The starting design is an 86-residue minibinder that lays one edge of its β-sheet against a strand of its target, a hydroxyacylglutathione hydrolase C-terminal domain-containing protein from Hyphomicrobiales. All structures and binding effects described here are computed, not observed.

Target sequence: GRLFERPAADMWHSFQKLMALPDDTKVYFGHEYTLANARFALTVDPDNAVLSERAARVEKARQANEFTIPTTIGLEKQTNPYMRVVDAGIRRHLGLETASDADVFAEIRTRKDNF

Starting design: SEERERLRREVREILEEIRELFEELREEDDPPPEEIGWSEDMPRVNRYYLDGVPVLIIMSPDPTEEDKEILRRLLEELREARRARQ

Co-folded model of the target and the binder:
């Protein structure tokens, strides 16, 4: 209950700050971290076409030893489930259609921890 | 383990140079640098500005050689931006 909500609430607050940034914000993070994020995201957001396309591009780039970094916060907003907690598809997939945004975020965090 | 510690040191040194260049290139009206993520289980997230555009650096506490190469590319972009202002 209360204890488990506190770490997720801190992370949720951090993601809200990221979501406030302009879509053209450049984002630098590692290739391995990006691919792992994309694979996890598909487990909670499997019907997201933008995400599926992004994941395919990342896999092709890794096969060709090409970087997909920098990316943009706009693409993250469309593909990162931590930034898509309001999405009806994700909520339906998780069984949390009427939950608070923070509770949806916490569930996604729990699934990532078990991934 | 010794190889991982060397890599952490090298990445930390590159990140410090990156931070210094962002400070040097920072416009007076740009927001100051901000650290957003800060737990051992979470990537470190630092937000900077360059020419009015925010730039996020998200790095694992256990960086890879690829992470180092990505940061070296950013470092070169910042060095070029500094040269362009001279």

Binder strand 3 pairs with target K26 and Y28 through backbone hydrogen bonds, and its L56 rests among target L18, L21, T25 and V27. On one side, binder strand 1 and the following loop meet the target helix bearing M11, S14 and K17. On the other, binder helix 2 covers target Y28, F67 and I69. Each mutant is compared with the current lead, initially this design.

The first mutant carries L56F and I58L, both in strand 3, where I58 lies against target F29. With these replacements, predicted affinity falls. F56 touches target L18 and F29 but loses L21, T25 and V27, while L58 keeps F29 and adds L3. The backbone pairing survives, so the likelier cost is a rigid ring fitting the hydrophobic patch less well than leucine. The starting design stays.

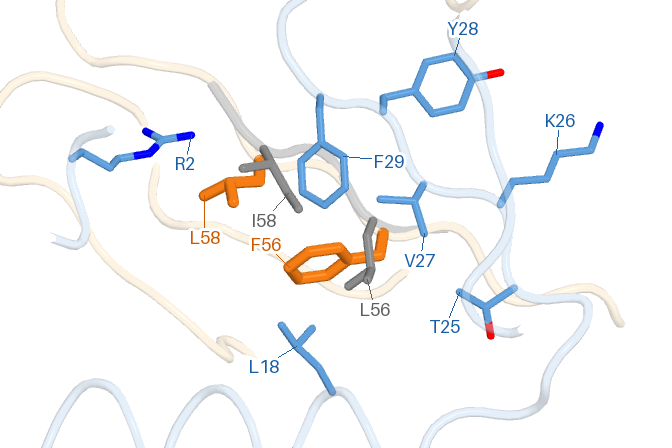
L56F and I58L beside target L18, T25, V27 and F29, with old side chains gray, new ones orange and target residues blue. The close-ups each come from a single predicted structure, whose polar contacts are dashed; the text counts only contacts that most of the models share.

I58G removes the side chain next to target F29, and E66K reverses a helix 2 charge that pairs with target R62. The complex is expected to form more readily, and this mutant becomes the current lead. G58 bonds to the backbone of target G30 as well as Y28, and binder V45 now reaches F29. K66 lies along target H31, N65 and F67, with hydrogen bonds to N65 and the backbone of target E66. Glycine may let the strands close further, although the lysine could equally account for the gain.

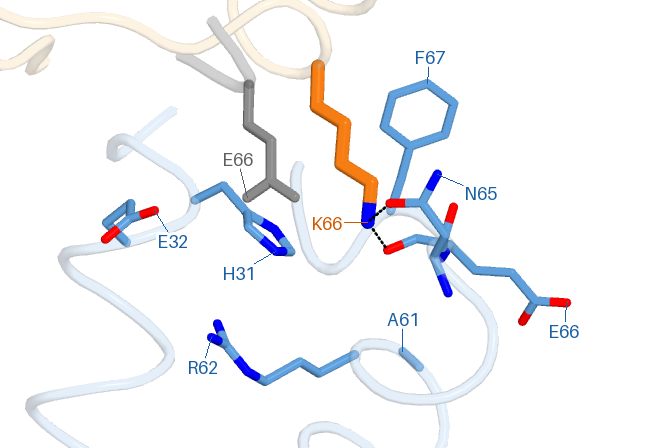
E66K among target H31, R62, N65, E66 and F67.

R47V shortens a strand 2 residue that touches target L21, and D67E lengthens a helix 2 residue bonded to the backbone of target H31. Predicted binding goes down sharply, so neither is kept. V47 has no stable partner, whereas E67 bonds to the backbone of both target H31 and E32. Lost cover over L21, or a carboxylate pushed toward the acidic E32, may outweigh the extra bond.

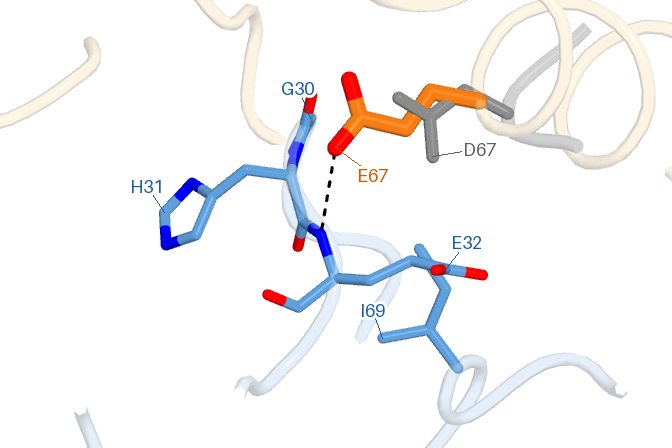
D67E near target G30, H31 and E32.

S39T and R44S alter binder loop residues: S39 only grazes target M11 and F15, and R44 has no lasting contact. The model leaves the strength of the interface about the same, and the lead is unchanged. T39 rests on target F15, S44 remains free, and binder P43 leaves target Y33. These small shifts apparently matter little or cancel.

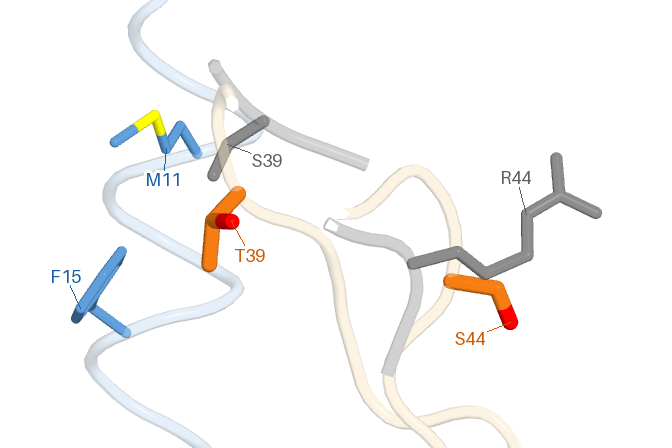
S39T and R44S, shown with target M11 and F15.

E40R reverses a loop charge that pairs with target R109 and sits near D113, while V55A trims a strand 3 residue lying on target K26 and Y28. The pair makes predicted binding much weaker and is discarded. R40 finds no partner, though binder D41 takes over the salt bridge. A55 only brushes target T25 and K26, suggesting that alanine is too small to cover Y28.

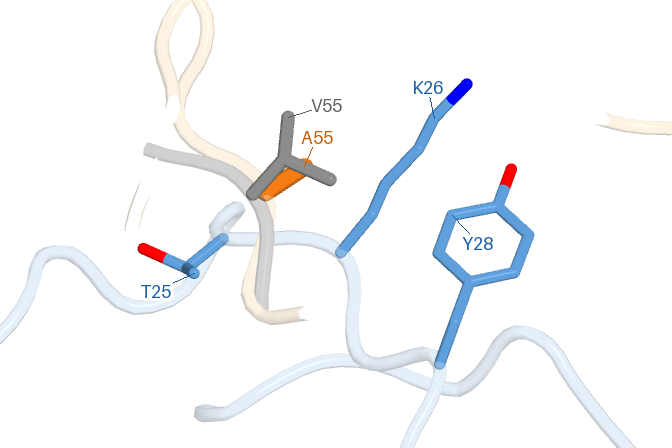
V55A beside target T25, K26 and Y28.

V45G removes the strand 2 side chain on target F29, and L74F enlarges a helix 2 residue on target Y28. The modelled complex seems far more loosely bound, and the lead stands. F74 still meets Y28, but G45 loses its contact and binder L56 slips off target L18. Glycine probably leaves a gap over F29 and may also loosen the binder's sheet.

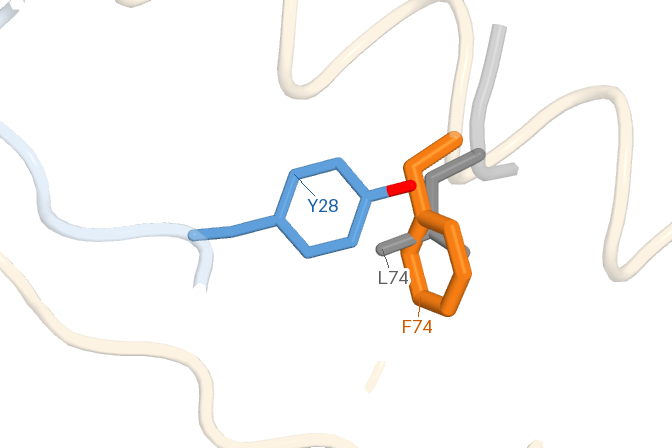
L74F next to target Y28.

I36R puts a charge in strand 1, where isoleucine covers target S14, K17 and L18, and G58I restores the original side chain in the paired strand. Computed affinity drops steeply, so both are dropped. The binder shifts, with R36 close to the like charge of target K17. I58 keeps both backbone bonds and touches target V27 and F29, but binder V45 loses F29. Repulsion and crowding are both plausible causes.

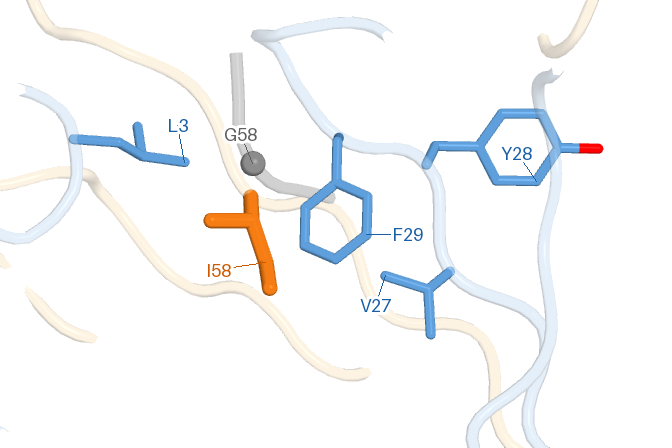
G58I beside target V27, Y28 and F29.

S39L and M42L place two leucines in the binder loop, replacing a serine that scarcely reaches the target and a methionine on target F15 and F29. The complex is predicted to form more readily, and this mutant becomes the current lead. L39 covers target S14, F15 and L18, and L42 sits between F29 and Y33. Binder E40 gains contact with target M11 and hydrogen bonds to Y33 and Y82. Together the leucines appear to fill a hydrophobic surface and position the glutamate.

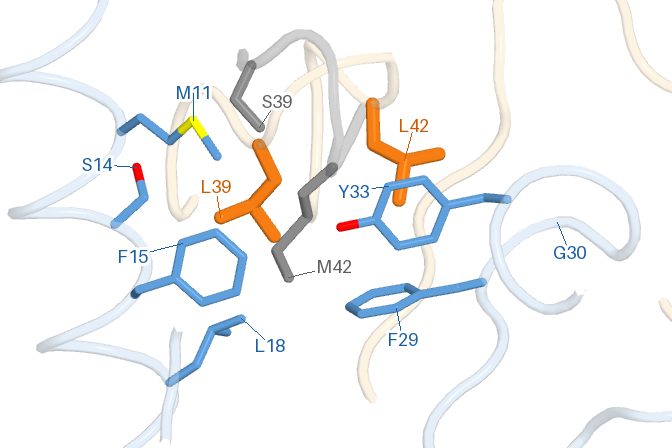
M42L and S39L among target S14, F15, L18, F29 and Y33.

L74Y and E77D change two helix 2 residues by target Y28, which L74 contacts and E77 hardly reaches. Binding is expected to go down substantially, and neither is retained. Y74 stays on Y28, D77 makes no stable contact, and binder E40 loses both tyrosine hydrogen bonds. Both mutants with a ring at position 74 fare badly, so its bulk may disturb the binder's seating.

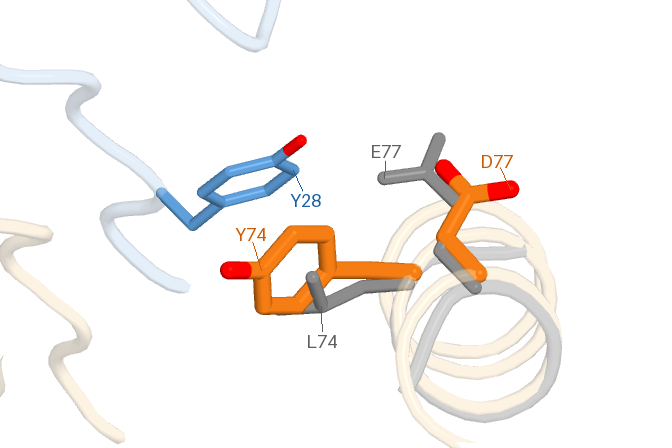
L74Y and E77D near target Y28.

D67L replaces the aspartate bonded to the side chain and backbone of target H31, and I70V shortens a helix 2 residue touching target Y28, H31, F67, I69 and P70. According to the model, the interface weakens greatly, so the lead holds. L67 touches only target G30, and V70 no longer reaches H31 or P70. The loss of both polar bonds and close packing around H31 is the likely cause.

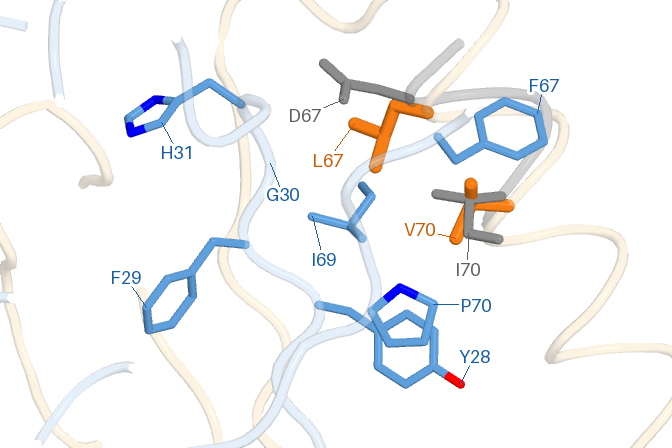
I70V and D67L beside target Y28, G30, H31, F67, I69 and P70.

L42T shrinks the loop residue on target F29 and Y33, and L56G removes the side chain among target L18, L21, T25, V27 and F29. The replacements make computed binding much weaker and are not carried forward. T42 has no stable contact, and G56 retains only its backbone bonds. Strand pairing seems insufficient without the hydrophobic packing beside it.

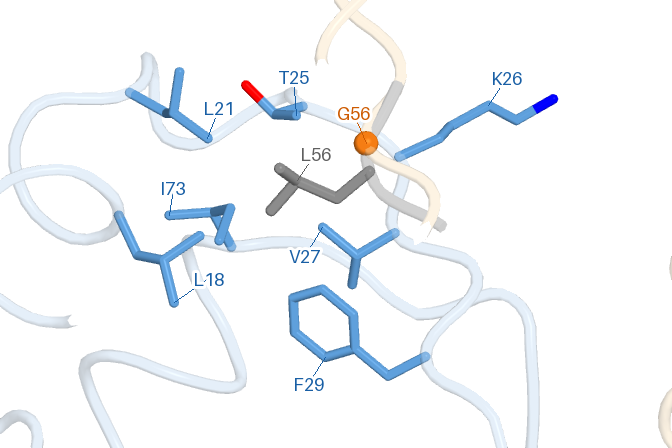
L56G facing target L18, L21, T25, V27 and F29.

I36Y enlarges the residue on target S14, K17 and L18, while V55D puts an acid in place of the valine on target K26 and Y28. The complex seems far more loosely bound in the prediction, and the lead is kept. The binder cannot be placed with confidence, so contacts offer no explanation. Tyrosine may be too large here, and aspartate generally suits β-strands poorly.

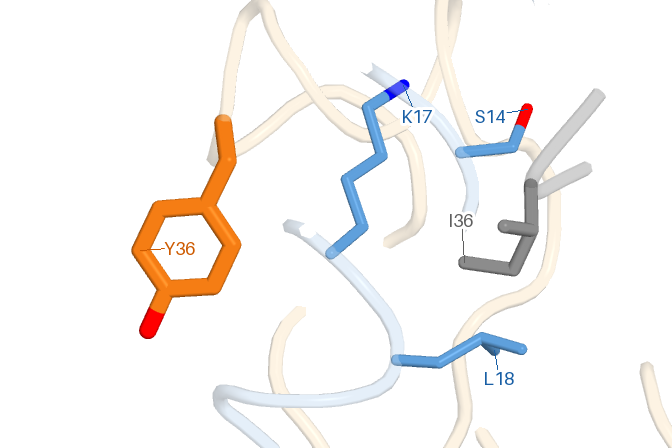
I36Y, overlaid on the earlier design's pose, with target S14, K17 and L18.

L39I changes the branching of the residue on target S14, F15 and L18, and L56H brings a polar ring into the patch around target L21 and V27. Predicted affinity falls markedly, and both are set aside. I39 loses target S14, and H56 loses T25 and F29. As with phenylalanine and glycine, position 56 covers less of the patch, which suggests a preference for leucine's shape.

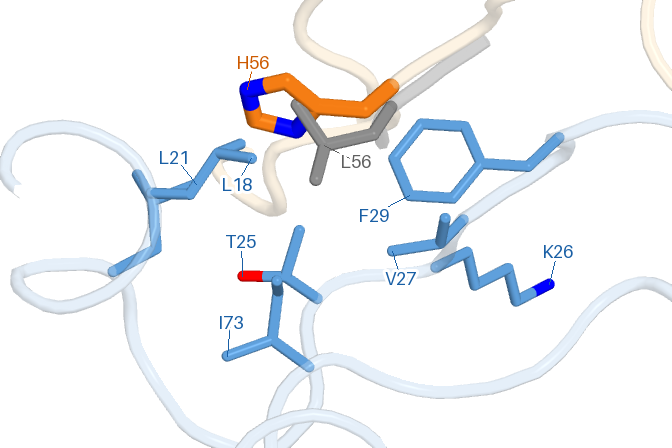
L56H among target L18, L21, T25, V27 and F29.

L42G strips the side chain from target F29 and Y33, and K66E returns glutamate to the position lying along target H31, N65 and F67. The complex is expected to form less readily, so the lead remains. G42 loses its contacts. Binder E66 regains the salt bridge with target R62 and keeps F67, but sits near the like charge of E32. That repulsion and the exposed aromatic residues probably outweigh the salt bridge.

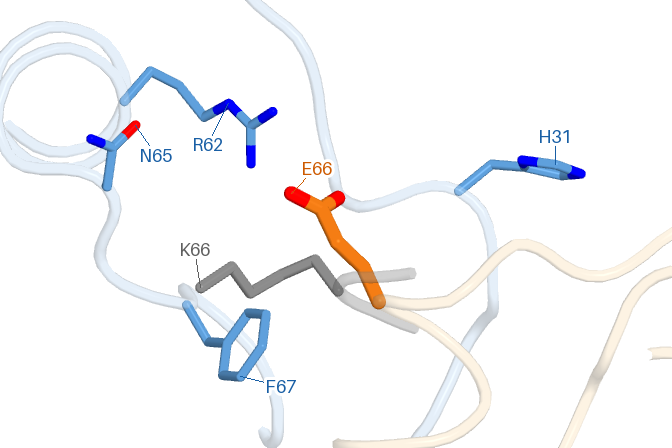
K66E near target H31, R62, N65 and F67.

G58Y adds a ring where the binder backbone bonds to target Y28 and G30, and E69W replaces a helix 2 residue resting on target F67. Modelled binding goes down sharply, and neither is adopted. Y58 keeps the bonds and touches target F29, and W69 stays on F67. However, binder L39 leaves target S14 and E40 loses its tyrosine bonds, as though the added bulk displaces the loop.

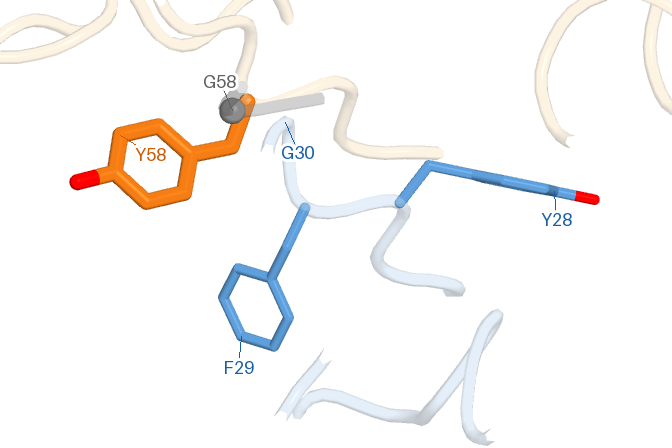
G58Y beside target Y28, F29 and G30.

E40L removes the carboxylate that bonds to target Y33 and Y82 and pairs with K112, while I57L reshapes a strand 3 residue on target Y28. The model indicates a much weaker interface, leaving the lead in place. L40 touches target M11 and Y82 but cannot replace the polar bonds, and L57 only skims Y28. Either loss could be responsible.

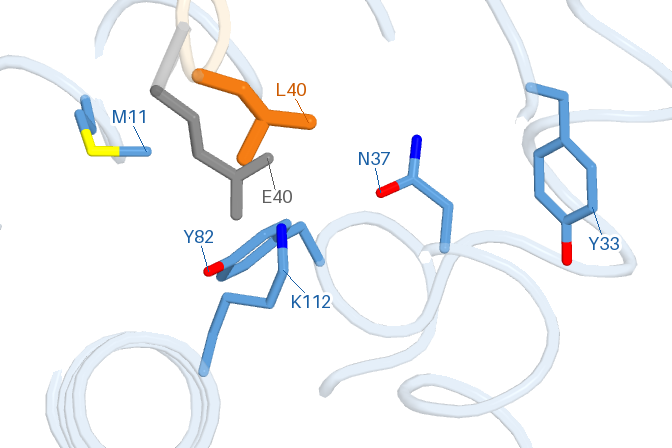
E40L among target M11, Y33, Y82 and K112.

G58W puts the largest side chain where the backbone pairs with target Y28 and G30, and I70L alters the residue set against target Y28, H31, F67, I69 and P70. They make predicted binding much weaker and are not kept. W58 reaches target F15, L18, F29 and M83 but loses the G30 bond, and binder L39 leaves S14 and L18. L70 loses target H31 and P70. Tryptophan probably competes for the space that the loop otherwise fills.

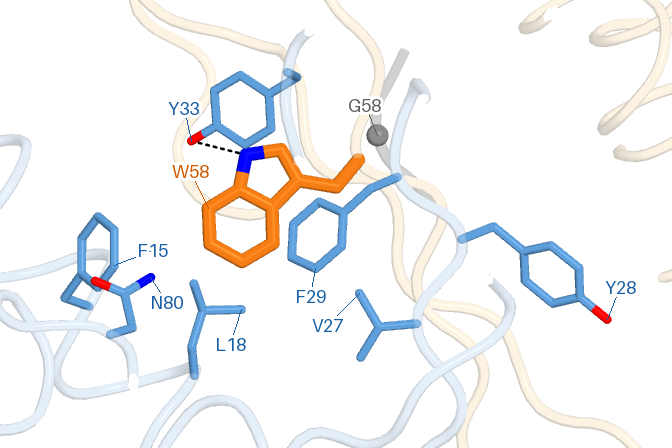
G58W among target F15, L18, Y28 and F29.

The best design overall carries I58G, E66K, S39L and M42L. It is predicted to bind far better than the starting design, with a confidently modelled interface.

Final design: SEERERLRREVREILEEIRELFEELREEDDPPPEEIGWLEDLPRVNRYYLDGVPVLIGMSPDPTEKDKEILRRLLEELREARRARQ

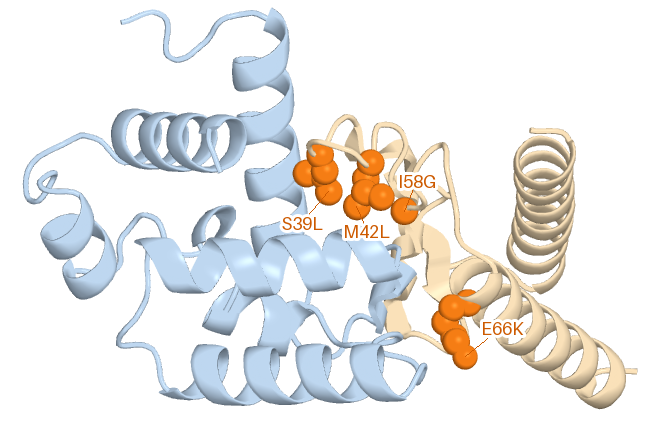
The whole final complex, with the target pale blue, the binder pale orange and side chains that differ from the start as orange spheres.

Because every mutant carries two replacements, preferences at single positions remain inferences. The predictions favor a binder strand paired with target K26, Y28 and G30, with leucine at 56, β-branched hydrophobic residues at 55 and 57, and glycine at 58. They favor medium-sized aliphatic side chains, binder I36, L39, L42 and V45, over target F15, L18, F29 and Y33, with binder E40 bonded to target Y33, Y82 and K112. In helix 2, they favor K66 and D67 by target N65 and H31, I70 against target F67 and I69, and L74 on target Y28. They disfavor rings at binder positions 56, 58 and 74, shrinking the hydrophobic contacts, removing the carboxylates at 40 and 67, and placing like charges near target K17 or E32.